User: An aspartate sits beside an exposed strand on my target, a chemotaxis signal transduction protein from Eubacteriales.

Target: MGSVQLVVFKLGEEEYGIEIGHTQEIIRIPKQITIIPDMPSYVEGVFDLRGKVVPIIDLKMRFGFTHTERSTDSRLLVLDLENSLIGIIVDDVSEVIKIEDETIEKLSSELLSLGGNRIQGIARIDDRLILLLDGLKFKTEVLTNSNE

Starting minibinder: MLAEFRIVTRNGDRYRIEVERSRRGRIFAPIFRERANGLQLVQSFAVGRSGDEAEFLESGEGRFVVRINGRRYLVRVYYDEEEEDFRLEREPLR

Reply: Each binder mutant is compared with the parent sequence, the best design so far. All structures and binding effects are computed predictions, not laboratory measurements.

User: Phenylalanine 45 to leucine, serine 50 to alanine: the originals touch target Glu25 and Asp80, respectively. Is this mutant affinity-enhancing, affinity-reducing or neutral?

Reply: Strongly affinity-reducing, as predicted by the model. No reliable pose emerges, and neither mutation can be blamed alone.

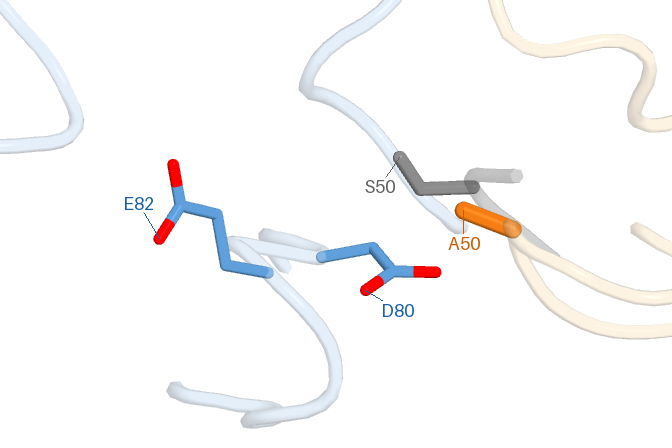
Serine 50 to alanine near target Asp80 and Glu82, with the old side chain gray, the new orange and target residues blue. Dashes in these pictures mark polar contacts in a single prediction; the description keeps to bonds found in a majority of the models.

User: Binder Ser22 grazes target Ile20; binder Phe32 rests against target Val96. Briefly: serine 22 to alanine, phenylalanine 32 to tyrosine, and binding?

Reply: No appreciable predicted effect. Tyrosine only skims Val96, suggesting that contact matters little.

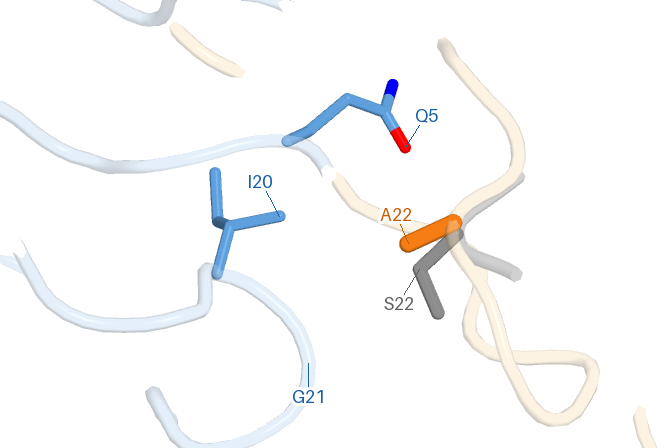
Serine 22 to alanine near target Gln5, Ile20 and Gly21.

User: Classify arginine 26 to glutamate with phenylalanine 45 to lysine: enhancing, neutral or detrimental? The arginine salt-bridges target Asp80; the ring meets target Glu25.

Reply: Severely detrimental in the model, with no trustworthy pose. Glutamate may repel Asp80, though both mutants lacking a pose also lose binder Phe45.

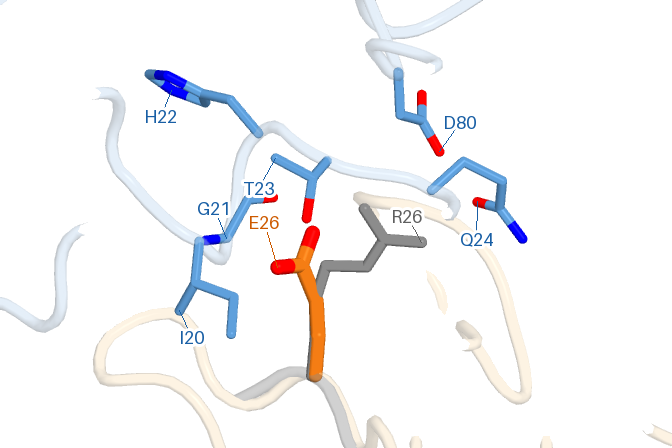
Arginine 26 to glutamate, overlaid on the earlier pose, near target Gln24 and Asp80.

User: Binder Arg24 salt-bridges target Glu19; binder Ser44 pairs backbones with target Ile26. Claim: arginine 24 to asparagine with serine 44 to leucine binds better. Agree?

Reply: Agree, it is predicted to, and becomes the parent sequence. Asparagine gives up the bridge, while leucine keeps the pairing and reaches target Ile20. Burying nonpolar surface plausibly helps, though neither mutation is isolated.

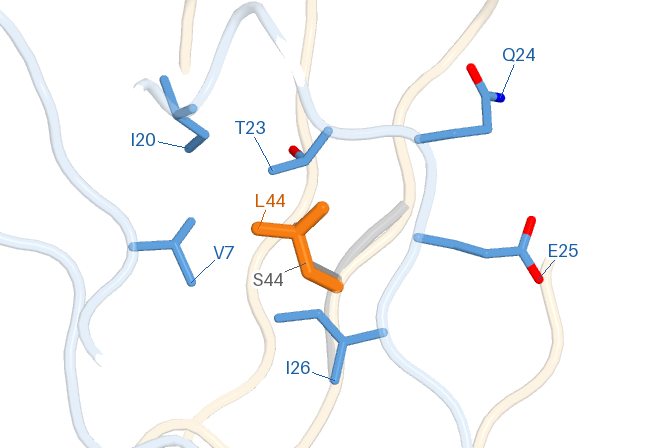
Serine 44 to leucine near target Ile20 and Ile26.

User: Is glutamine 43 to asparagine with serine 50 to lysine a downgrade? The glutamine brushes target Ile26; the serine contacts target Asp80.

Reply: No, a predicted lateral move. Asparagine hydrogen-bonds to Ile26 and lysine to target His22, perhaps offset by binder Arg49 losing target Asn83.

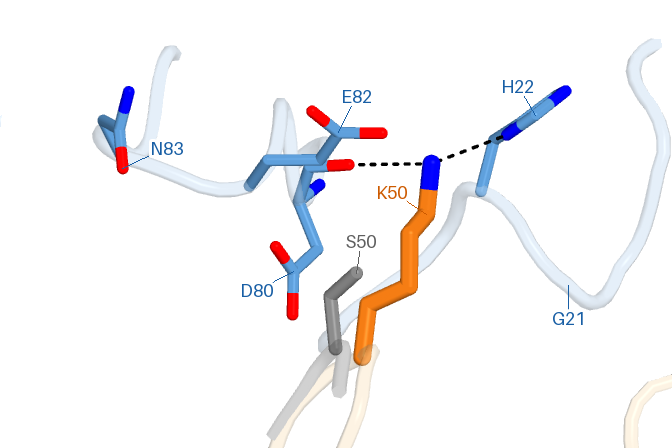
Serine 50 to lysine near target His22 and Asp80.

User: So if I introduce glutamine 43 to aspartate and leucine 44 to phenylalanine, both at target Ile26, does binding go down?

Reply: Yes, predicted binding drops sharply. Phenylalanine touches more residues but loses the backbone bond to Ile26, suggesting disturbed strand pairing.

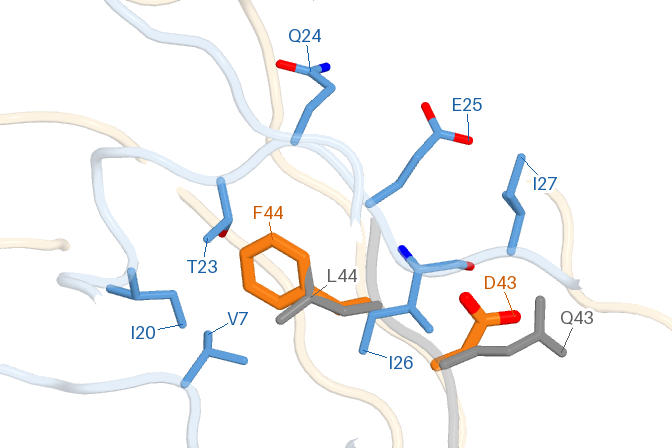
Leucine 44 to phenylalanine and glutamine 43 to aspartate near target Ile20, Ile26 and Ile27.

User: Classify the mutant with glutamine 40 to lysine and serine 50 to isoleucine. The glutamine grazes target Asp92; the serine's backbone bonds to target Asp80.

Reply: Affinity-enhancing by prediction, so both carry forward. Lysine salt-bridges Asp92 and bonds to target Val93's backbone. Isoleucine keeps the Asp80 bond and adds packing against target His22 and Glu82. Either could explain the gain.

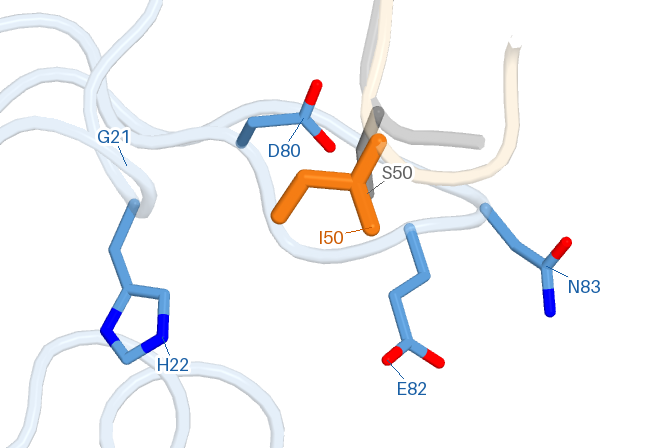
Serine 50 to isoleucine near target His22, Asp80 and Glu82.

User: Binder Arg49 salt-bridges target Asp80; binder Glu83's backbone bonds to target Arg28. Briefly: arginine 49 to glutamate, glutamate 83 to proline, and binding?

Reply: They impair it, in the model. Proline rests against Arg28 without that bond. The new glutamate loses Asp80, probably repelled by its like charge.

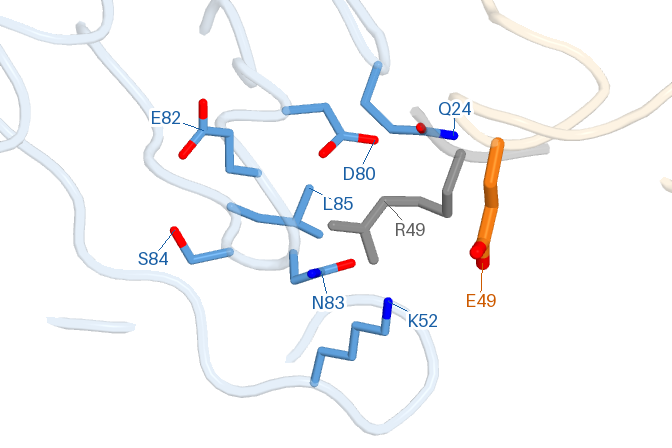
Arginine 49 to glutamate near target Lys52 and Asp80.

User: Phenylalanine 32 to tyrosine with alanine 46 to valine: enhancing, neutral or detrimental? The ring touches target Val96; the alanine pairs backbones with target Gln24.

Reply: Detrimental to computed affinity. The pairing survives, but binder Asn24 loses target Gly21. Since tyrosine appears in an earlier neutral mutant, valine's branching is the likelier cause.

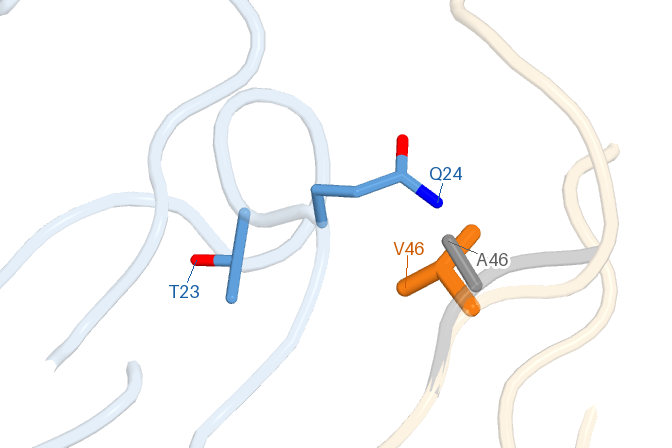
Alanine 46 to valine near target Thr23 and Gln24.

User: Claim: serine 22 to threonine with arginine 49 to alanine binds better. The serine skims target Ile20; the arginine holds target Asp80 and Leu85. Agree?

Reply: Disagree; it is expected to bind worse. Threonine settles against Ile20, but alanine loses the salt bridge. Both replacements at 49 suggest that arginine's reach and charge matter.

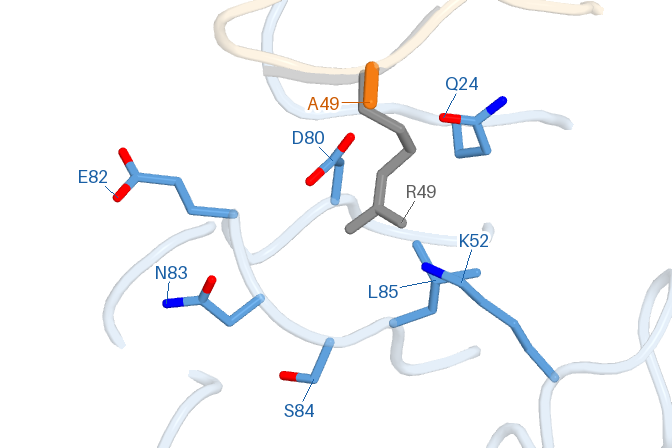
Arginine 49 to alanine near target Asp80 and Leu85.

User: Should asparagine 24 to serine with alanine 46 to histidine count as a downgrade? The originals contact target Gly21 and Gln24, respectively.

Reply: Yes, a large predicted downgrade. Serine makes no lasting contact, while histidine keeps the backbone pairing. Losing Gly21 or adding bulk at 46 may contribute, but the contacts don't explain the size.

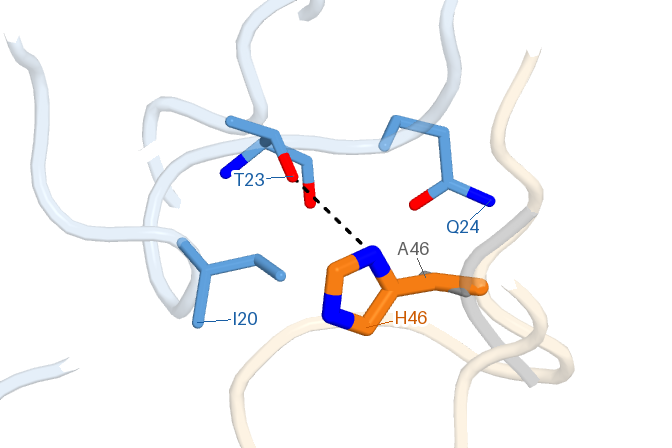
Alanine 46 to histidine near target Ile20, Thr23 and Gln24.

User: If I introduce leucine 44 to phenylalanine and alanine 46 to glycine, where the binder pairs with target Ile26 and Gln24, does binding fall?

Reply: Yes, modelled binding drops. Both pairings persist, but glycine loses the packing against Gln24, and the ring may fit less well than leucine.

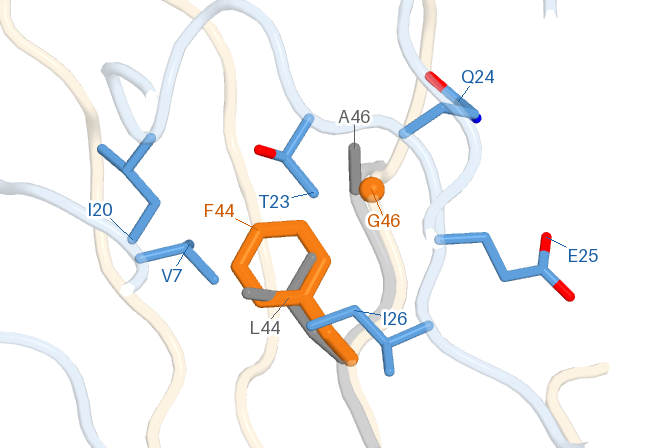
Leucine 44 to phenylalanine and alanine 46 to glycine near target Gln24 and Ile26.

User: Classify the mutant with arginine 26 to asparagine and leucine 41 to asparagine. The arginine engages target Gly21, Thr23, Gln24 and Asp80; the leucine lies along target Val93 to Val96.

Reply: Affinity-reducing, by prediction. Binder Asn26 loses that whole network, while binder Asn41 keeps its backbone pairing but puts a polar group against valines. Either may be costly.

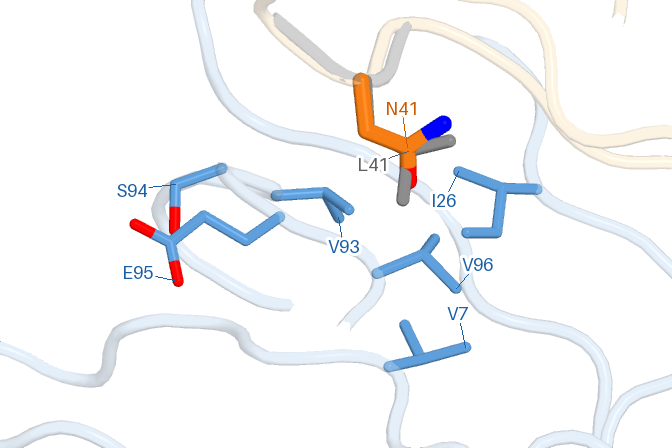
Leucine 41 to asparagine near target Val93 and Val96.

User: Binder Phe32 meets target Val96; binder Gln43 brushes target Ile27. Briefly: phenylalanine 32 to leucine, glutamine 43 to glutamate, and binding?

Reply: Essentially no predicted effect. Leucine loses Val96 and glutamate salt-bridges target Arg28; the changes may cancel, or both be minor.

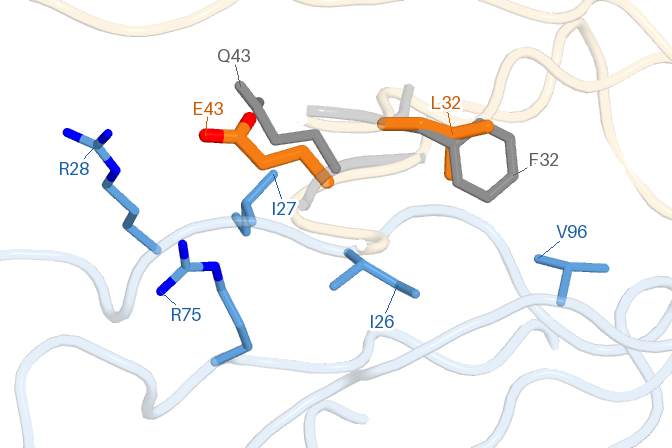
Glutamine 43 to glutamate and phenylalanine 32 to leucine near target Arg28 and Val96.

User: Classify the effect of phenylalanine 32 to histidine with leucine 44 to phenylalanine. The former touches target Val96, the latter target Ile20, Glu25 and Ile26.

Reply: Detrimental in the model. Histidine only grazes Val96, while phenylalanine spreads onto target Thr23 and Gln24. Every mutant with binder Phe44 fares worse, suggesting excess bulk, though it never appears alone.

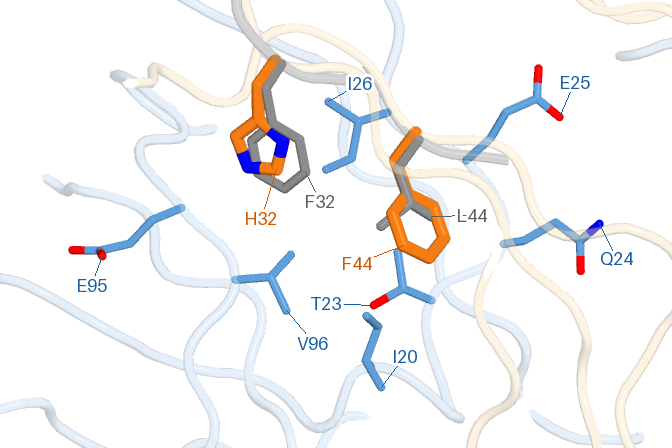
Leucine 44 to phenylalanine and phenylalanine 32 to histidine near target Ile26 and Val96.

User: Claim: leucine 39 to phenylalanine with glutamate 84 to phenylalanine binds better. The leucine skims target Ser94; the glutamate's backbone bonds to target Arg28. Agree?

Reply: Disagree; predicted binding is about equal. Both contacts persist, probably because neither depends much on the side chain.

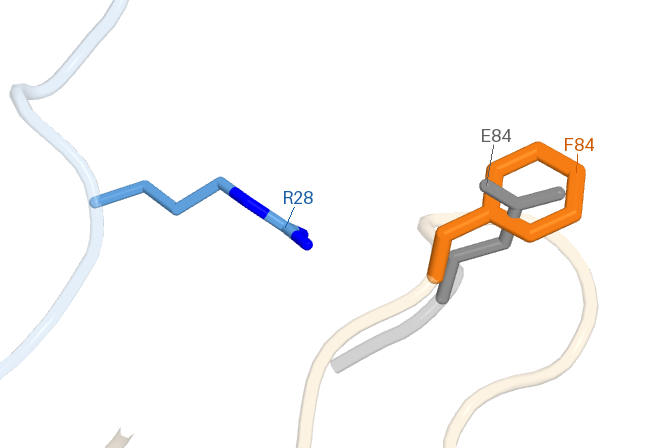
Glutamate 84 to phenylalanine near target Arg28.

User: Which design comes out best, and what does this target want?

Reply: The best design is: MLAEFRIVTRNGDRYRIEVERSRNGRIFAPIFRERANGLKLVQLFAVGRIGDEAEFLESGEGRFVVRINGRRYLVRVYYDEEEEDFRLEREPLR

It carries arginine 24 to asparagine, glutamine 40 to lysine, serine 44 to leucine and serine 50 to isoleucine. It is predicted to bind better than the start, with a confidently modelled interface.

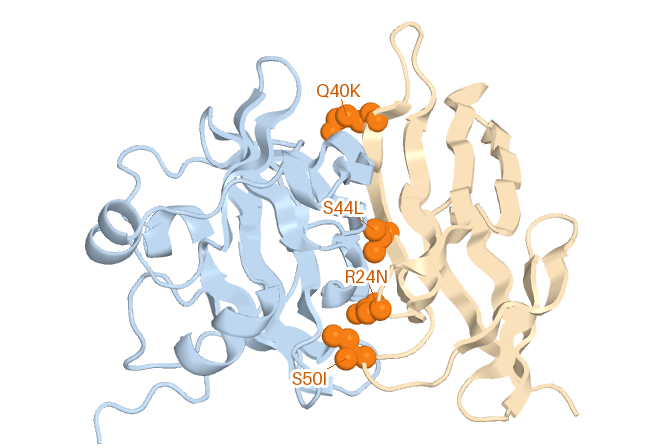
The final complex, target pale blue and binder pale orange, with side chains changed from the start as orange spheres.

The predictions favor a binder strand whose positions 41, 44 and 46 pair backbones with target Ser94, Ile26 and Gln24. Its preferred side chains are nonpolar: leucine at 41 and 44, phenylalanine at 45, and a small alanine at 46. Around target Asp80, they favor long, positive arginines at binder positions 26 and 49, with isoleucine at 50. Binder Lys40 complements target Asp92.

Binder positions 32, 39 and 84 seem more tolerant. Because mutations come in pairs, individual roles are inferred, but the predictions argue against removing either arginine or binder Phe45, putting phenylalanine at 44, or making position 46 larger or smaller.